Substitutions in an antibody Fv modelled against a bacterial methyltransferase

The target, a bacterial methylated-DNA--protein-cysteine methyltransferase: MKKRFSYQTKIGNIYITEDKSSIVGINFKKPLTPAEEVETLLMREAFTQIEEYLAGRRKEFRLPLKPKGTYFQEKVWEELQKIPYGHTVSYKEIAQAIGQPKAMRAVGQANNKNNIAICIPCHRVISADGKLSGYAGGVKVKQFLLDLEREVIKKEGIKNAI

The starting Fv: VH: QVQLVQSGAELKKPGSSVKVSCKASGYKFKRMILNWVKQAPGQGLEWIGRIFGALSASHYNQDFKDKATLTVDKSTNTAYMELSSLRSEDTAVYYCARDVGEALADWGQGTLVTVSS VL: DIQMTQSPSTLSASVGDRVTITCKASENELLTPSWYQQKPGKAPKLLIYGDDKLQTGVPSRFSGSGSGTDFTLTISSLQPDDFATYYCGQSIPLTWTFGQGTKVEVK

Folding the sequences together gives this model.
């Protein structure tokens, strides 16, 4: 049985879903899938890391993530995790990275269906014209996360840039 | 200390192509984000495009999308810019520069490409 | 599509002068331009990043400031080593753009 627990953050409620000692969901709306309502040690660690990230103190997550989707979706989500903190890429760039350069629309759909928000950084993918579109938590949350990352890079200076 | 070392000057005929290299040291390849910049004689800086080493994916200035091709060789920590169908207006110094998000922190020494008949 | 308009294009100054170079953005966004110094035959060198932060090894006579669409590079007391061309540059989410440059010449 999957286990789920909700947490309040400054960007709203998040729902963390665990299955077999892996994080399988971080969602801004309560998922409809059945789950036992219980907090686990892994969920507390995930929430701690998310809070550190939202406070600007964490740039990378160290969690066992197991997003479930089609082969295409999982390829997209794997490449999203290579986008450096504080940077953005276009949907076309992700399509290039997965070896399917014509699949920009399908990449956009996969990006929007990311079931592990924040930790898989789908917020770092934007349209070629620089405009924001499609995010599970809405465009305002996406903009907040991008602004957060930019502000952290600005404050830390280039000596600390990866 | 990050260093970017570019290939030497090139003298080319119109209609040919050129491949400029930029070898990075002191920086992990998977975090390599390089930008290429053109400076024609007596002119300012013009952004050509960028490449993410980890993704092997690039984004171009619209004016250069049919002129420049950016690639990386992960095994040698080297980025390349190929300019095609060279014309006299392609005569310039070309720079690679390391992108750290808010700045181009480290610059290659530049590569002069001269196109003359 | 943001353009950075730099002024003046050329500036004549003497050692000791206060020099101000302006860079104006075509759109009002959260901009944090960087400033570069270039001497003839040399690559550009980063001076200022994040609008107002000095790169390591840059003398304190250089400063950056600005808000909204208007940004400045100031040299409080020009030194002989400061005769060069200066560029502002701005990272936009997928691209970079530069001002046209300001040449600081001996008066």
């Amino acid at each position: 049985m999957k286990k789920r627990f909700s947490y309040q953050t400054k960007i709203g409620n998040i729902y963390i879903t665990e299955d077999k000692s892996s994080i399988v969901g971080i969602n801004f709306k309560k998922p409809l899938t059945p789950a036992e309502e219980v907090e686990t040690l892994l969920m507390r660690e995930a929430f701690t890391q998310i809070e550190e990230y939202l406070a600007g103190r964490r740039k990378e997550f160290r969690l066992p993530l197991k997003p479930k989707g089609t082969y295409f979706q999982e390829k997209v989500w794997e490449e999203l995790q290579k986008i450096p903190y504080g940077h953005t890429v276009s949907y076309k760039e992700i399509a290039q990275a997965i070896g399917q350069p014509k699949a920009m629309r399908a990449v956009g759909q996969a990006n929007n269906k990311n079931n592990i928000a924040i930790c898989i950084p789908c917020h770092r993918v934007i349209s070629a014209d620089g405009k924001l579109s499609g995010y599970a938590g809405g465009v305002k949350v996406k903009q907040f996360l991008l602004d957060l990352e930019r502000e952290v890079i600005k404050k830390e200076g280039i000596k600390n840039a990866i | 200390q990050v260093q970017l070392v570019q290939s030497g000057a090139e003298l080319k005929k119109p209609g040919s192509s050129v491949k400029v290299s930029c070898k990075a040291s002191g920086y992990k390849f998977k975090r390599m984000i390089l930008n290429w910049v053109k400076q024609a004689p007596g002119q300012g800086l013009e952004w050509i495009g960028r490449i993410f080493g980890a993704l092997s994916a690039s984004h171009y200035n619209q004016d250069f999308k049919d002129k420049a091709t950016l690639t990386v060789d992960k095994s040698t920590n080297t980025a390349y810019m190929e300019l095609s169908s060279l014309r006299s207006e392609d005569t310039a110094v070309y720079y690679c520069a390391r992108d750290v998000g808010e700045a181009l922190a480290d610059w290659g020494q530049g590569t002069l490409v001269t196109v003359s008949s | 599509d943001i353009q950075m308009t730099q002024s003046p294009s050329t500036l004549s100054a003497s050692v000791g002068d206060r020099v101000t170079i302006t860079c104006k953005a075509s759109e009002n966004e959260l901009l944090t331009p960087s400033w570069y110094q270039q001497k003839p035959g040399k690559a550009p060198k980063l001076l200022i990043y994040g609008d107002d932060k000095l790169q390591t090894g840059v003398p304190s006579r250089f400063s950056g400031s600005g808000s909204g669409t208007d940004f400045t590079l100031t040299i409080s007391s020009l030194q002989p080593d400061d005769f060069a061309t200066y560029y502002c540059g701005q990272s936009i989410p997928l691209t970079w753009t530069f001002g046209q440059g300001t040449k600081v010449e001996v008066k």

The heavy chain (HC) and light chain (LC) are each numbered sequentially, and residues without a chain label belong to the target. The site spanned a helix-and-loop stretch from Glu79 to Ala97, the loop around Ile126, and the C-terminal helix and tail from Arg150 to Ile162. All structures and effects on binding described here came from prediction, not from laboratory experiment. Each round modified the best design so far, called the parent.

In the first round, LC Leu94 to Phe was predicted to be severely damaging. This CDR-L3 leucine had packed against Val89, Ser90, Ile126 and Ala128, whereas the variant could not be placed reliably. A rigid ring may fit poorly among these side chains.

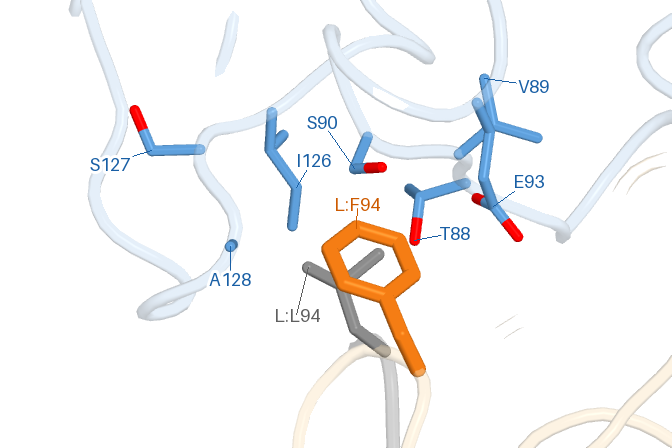
LC Leu94 to Phe near Val89, Ile126 and Ala128, with the old side chain gray, the new one orange and target residues blue. The close-ups each come from a single predicted structure, whose polar contacts are dashed; the description keeps to bonds found in a majority of the models.

LC Leu94 to Met was expected to reduce affinity, though less sharply. Its binding mode was also uncertain. Since methionine is hydrophobic but unbranched, the two results suggested that leucine's shape mattered, and it was retained.

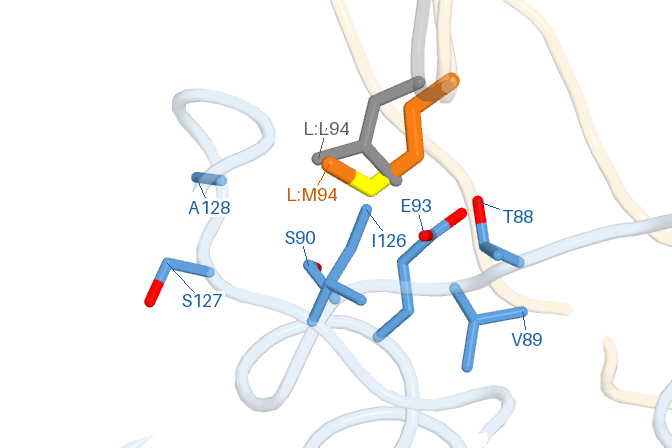
LC Leu94 to Met near Val89, Ser90, Ile126 and Ala128.

Pairing HC Phe52 to Leu with HC Ala57 to Gly was predicted to be highly damaging. In CDR-H2, the phenylalanine had rested on Pro84, His87 and Val89, and the alanine on Glu93. Both side chains shrank and glycine can loosen a loop, but with no dependable model the cause remained open.

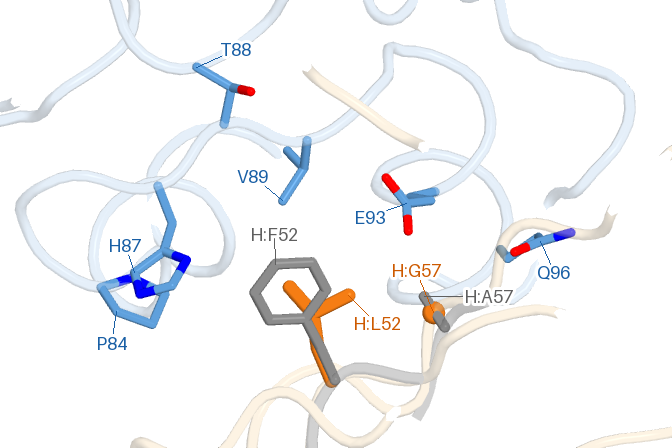
HC Phe52 to Leu and HC Ala57 to Gly near Pro84, His87, Val89 and Glu93.

HC Leu55 to Gln with HC Ala57 to Ser was expected to reduce affinity greatly. The leucine had lain against Glu79, Lys82 and Ala97, and the variant found no convincing position. Polar groups may have suited these packing sites poorly, although the two effects were inseparable.

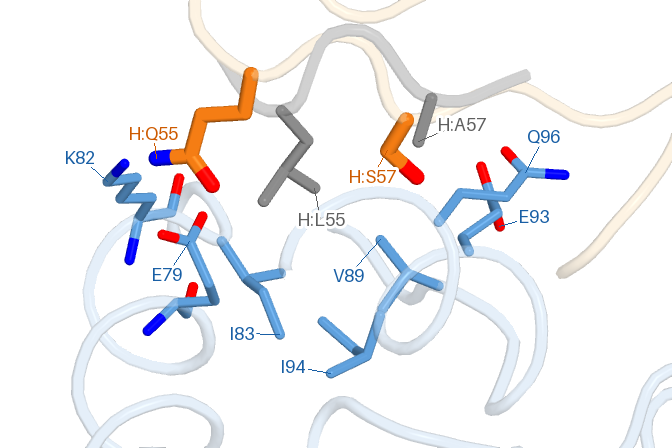
HC Leu55 to Gln and HC Ala57 to Ser, overlaid on the parent's pose near Glu79, Lys82 and Glu93.

For LC Ser91 to Trp, the prediction was heavily damaging. This CDR-L3 serine had only grazed Arg150, so lost contacts hardly explained why the complex became uncertain. The indole may have crowded the neighbouring loops.

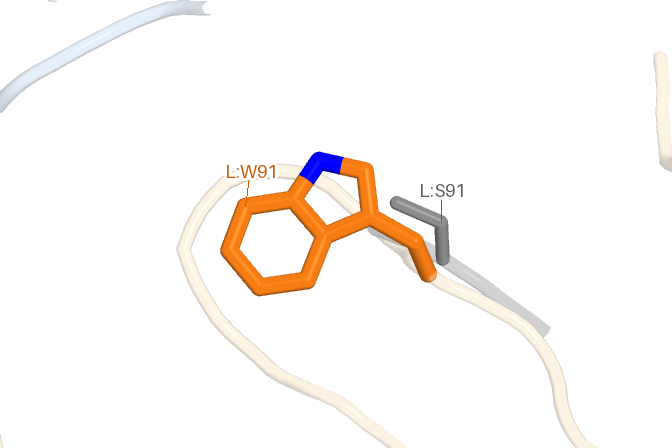
LC Ser91 to Trp, with no target residue close enough to be drawn.

HC Ala57 to Tyr and LC Thr32 to Gln were together expected to reduce affinity sharply. The alanine had touched Glu93 and the CDR-L1 threonine Lys154. Either larger side chain might have disturbed the fit, but no trustworthy arrangement emerged to show which.

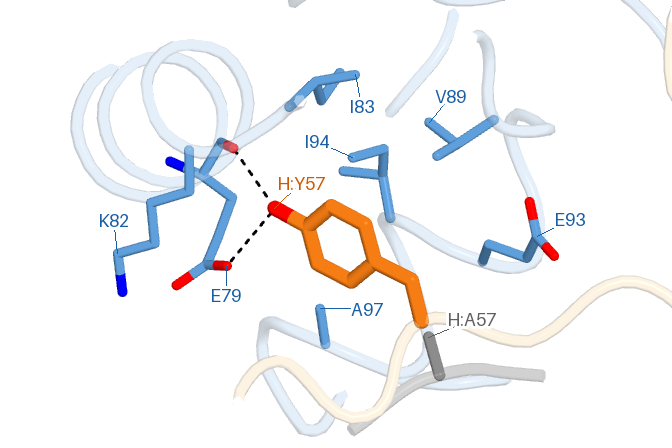
HC Ala57 to Tyr near Val89, Glu93 and Ala97.

The next round combined HC Ser58 to His with LC Gly50 to Asp and was predicted to be very damaging. The serine had hydrogen-bonded to Gln96 through its backbone, while the CDR-L2 glycine had just brushed Lys154. Aspartate might in principle pair with that lysine, but the variant was not modelled reliably, and the old contacts offered little explanation.

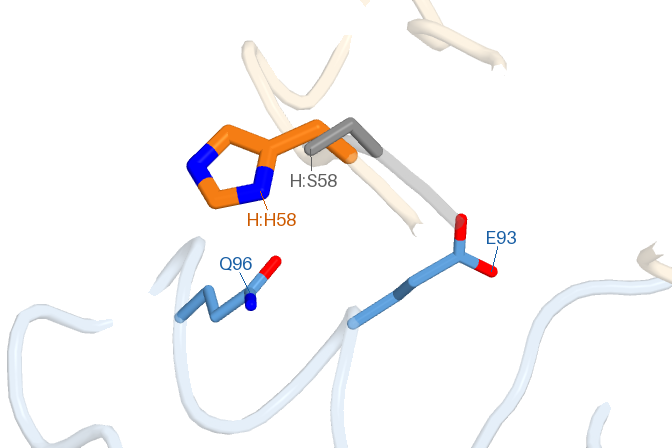
HC Ser58 to His near Glu93 and Gln96.

HC Phe52 to Ala with HC Ser58 to Arg was expected to reduce affinity substantially. Alanine removed the ring that had covered Pro84, His87 and Val89, and arginine added bulk and charge where the backbone had met Gln96. Either could have contributed, and the variant's placement was doubtful.

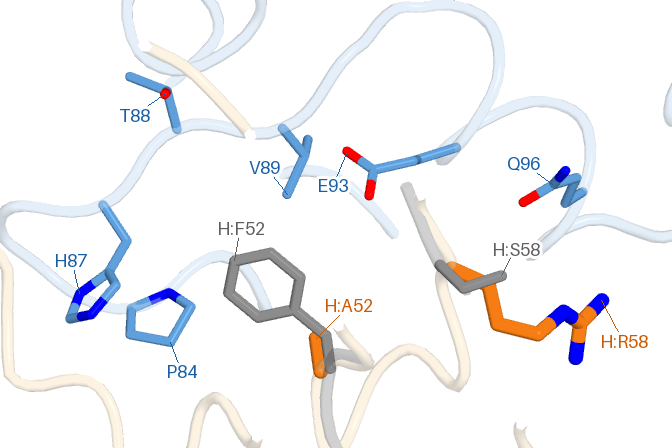
HC Phe52 to Ala and HC Ser58 to Arg near Pro84, Val89 and Gln96.

HC Arg50 to Ala was predicted to be severely damaging. This CDR-H2 arginine had formed a salt bridge with Glu93 and a hydrogen bond to the Thr88 backbone. Alanine can make neither, and the lack of a credible complex suggested that the arginine was an anchor. The starting design remained the parent.

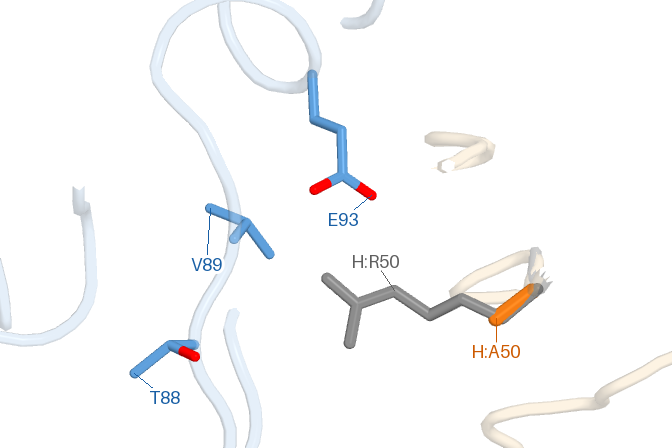
HC Arg50 to Ala, overlaid on the parent's pose near Thr88, Val89 and Glu93.

LC Thr32 to Ile was expected to enhance affinity greatly. Threonine had packed on Lys154 alone, whereas isoleucine also reached Arg150. It kept the β-branch while exchanging a hydroxyl for hydrocarbon, which probably suited the aliphatic stems of these basic residues. The backbone of LC Leu30 also gained a hydrogen bond to Arg150, although the salt bridges from HC Arg31 to Glu60 and HC Glu102 to Arg150 disappeared. This variant became the parent.

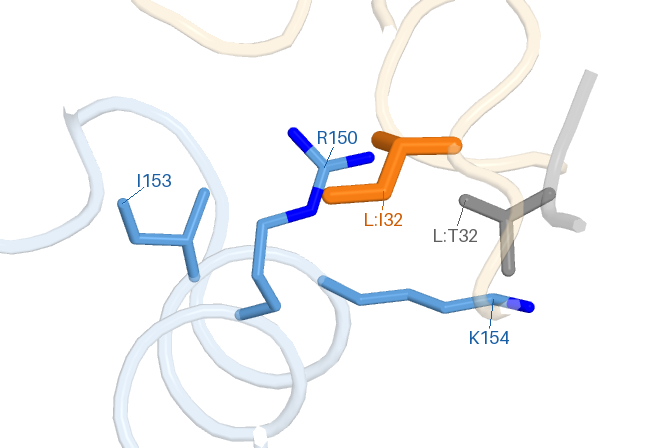
LC Thr32 to Ile near Arg150, Ile153 and Lys154.

Adding HC Gly101 to Asn and LC Pro93 to Tyr was predicted to be advantageous. The CDR-H3 glycine had scarcely met His87, but asparagine packed on Ile153 and hydrogen-bonded to the Gly157 backbone. In CDR-L3, tyrosine lay against Gly130, where proline had only skimmed Thr88 and Ile126. The salt bridge between HC Glu102 and Arg150 also returned. Both substitutions plausibly filled unused space, and they were carried forward together.

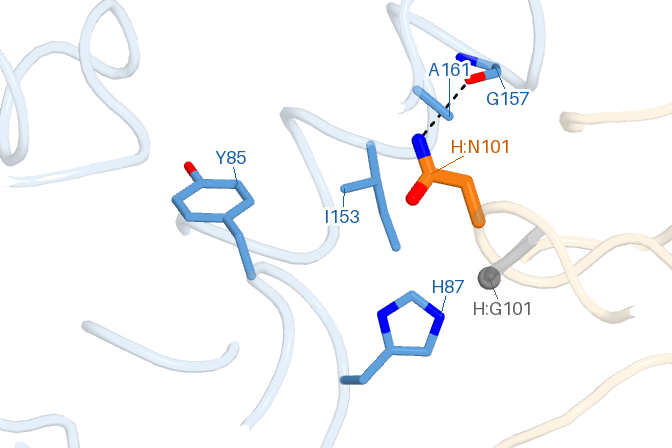
HC Gly101 to Asn near His87, Ile153 and Gly157.

HC Phe52 to Leu with HC Glu102 to Leu was expected to enhance affinity. HC Leu52 kept the contact with Pro84 but gave up Val89. In CDR-H3, HC Leu102 traded the Arg150 salt bridge for packing on His87 and Ile153, and HC Asp99 gained a hydrogen bond to His87. Nonpolar burial may have outweighed the ion pair, though neither substitution was tested alone. The ring at HC 52 was evidently dispensable here, so its earlier pairing may have suffered from the glycine or the different parent. Both leucines were kept.

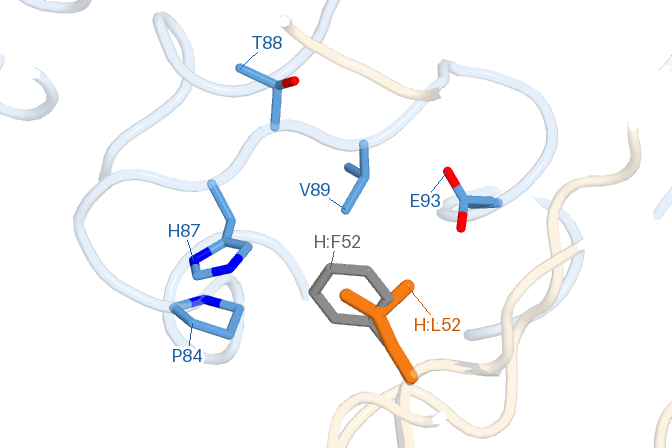
HC Phe52 to Leu near Pro84, His87 and Val89.

HC Arg31 to Lys with LC Leu31 to Ile was predicted to be tolerated, leaving affinity about unchanged. Neither basic residue in CDR-H1 held a steady contact. In CDR-L1, a backbone hydrogen bond to Lys154 gave way to a glancing touch, and LC Tyr93 lost a hydrogen bond to Gln143. These conservative exchanges brought no gain, and the parent stood.

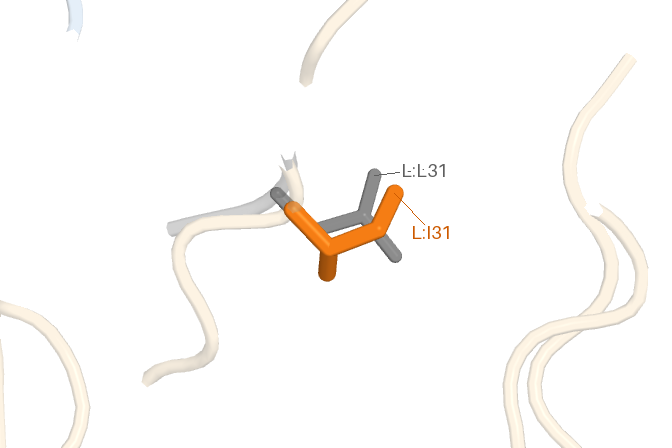
LC Leu31 to Ile, with no target residue close enough to be drawn.

HC Leu52 to Gln with LC Ser91 to Tyr was expected to reduce affinity. Glutamine packed on Val89 instead of Pro84, and tyrosine bonded to the Thr88 backbone, replacing the serine's backbone hydrogen bond to Arg150. Meanwhile HC Arg50 lost its own bond to Thr88, and HC Tyr27 lost Ile162. The new contacts apparently failed to compensate, and the pair was discarded.

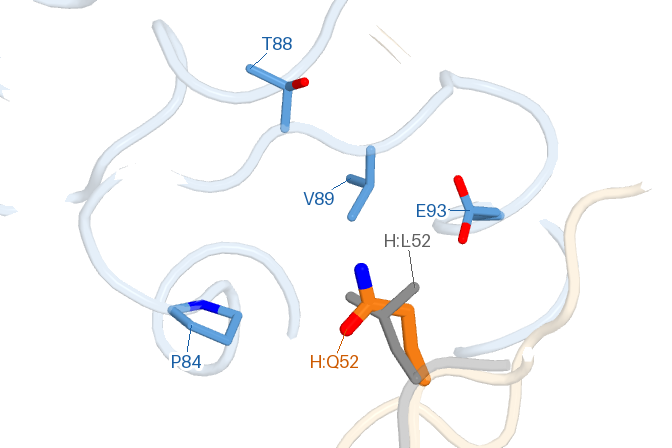
HC Leu52 to Gln near Pro84, Thr88 and Val89.

For HC Val100 to Tyr with LC Ile92 to Glu, the prediction was tolerated, with little net change. The CDR-H3 tyrosine kept valine's packing on Ile158, added Asn160 and hydrogen-bonded to the Ala161 backbone. The CDR-L3 glutamate replaced packing on Arg150 with a hydrogen bond from its backbone, without forming a salt bridge. LC Asp51 paired with Lys154, but HC Tyr27 left Ile162 and LC Leu94 left Thr88. Gains and losses seemed to cancel, so the parent was retained.

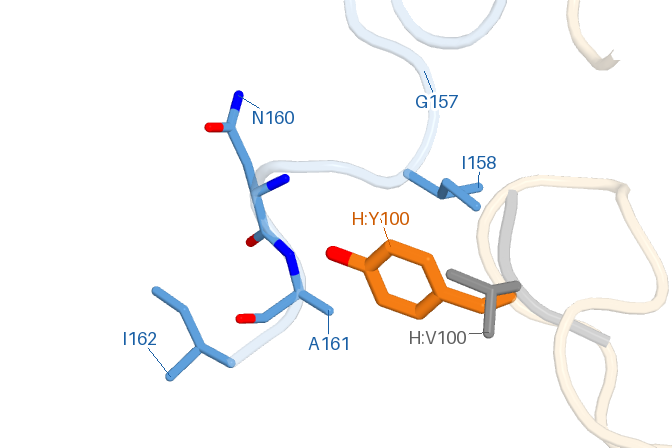
HC Val100 to Tyr near Ile158, Asn160 and Ala161.

The best design therefore carried HC Leu52, Asn101 and Leu102 with LC Ile32 and Tyr93. Its interface was modelled with confidence, and its predicted affinity was far above that of the start.

Its sequence: VH: QVQLVQSGAELKKPGSSVKVSCKASGYKFKRMILNWVKQAPGQGLEWIGRILGALSASHYNQDFKDKATLTVDKSTNTAYMELSSLRSEDTAVYYCARDVNLALADWGQGTLVTVSS VL: DIQMTQSPSTLSASVGDRVTITCKASENELLIPSWYQQKPGKAPKLLIYGDDKLQTGVPSRFSGSGSGTDFTLTISSLQPDDFATYYCGQSIYLTWTFGQGTKVEVK

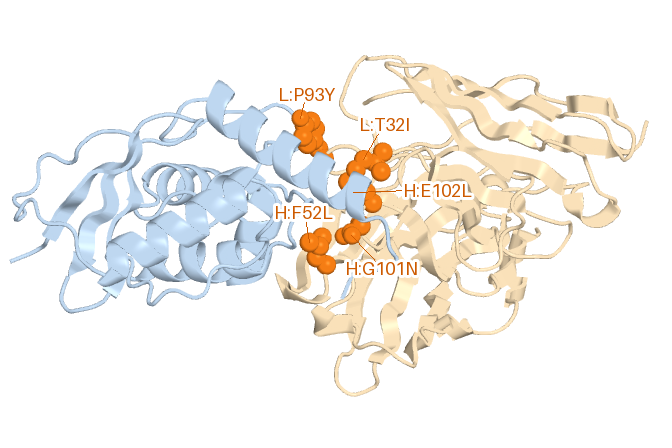
The final complex, with the target pale blue, the binder pale orange and side chains differing from the start as orange spheres.

Overall, the predictions favored arginine at HC 50 for Glu93 and Thr88, leucine at LC 94 among Val89, Ile126 and Ala128, and isoleucine at LC 32 against Arg150, Ile153 and Lys154. Single substitutions supported these three. Paired substitutions supported leucines at HC 52 and 102 for Pro84, His87 and Ile153, asparagine at HC 101 for the Gly157 backbone, and tyrosine at LC 93 near Ile126 and Gln143. The models argued against removing the arginine, putting phenylalanine or methionine at LC 94, or placing large aromatics at LC 91. Changes to HC Leu55, Ala57 and Ser58 also appeared risky, although each was tested only alongside another substitution.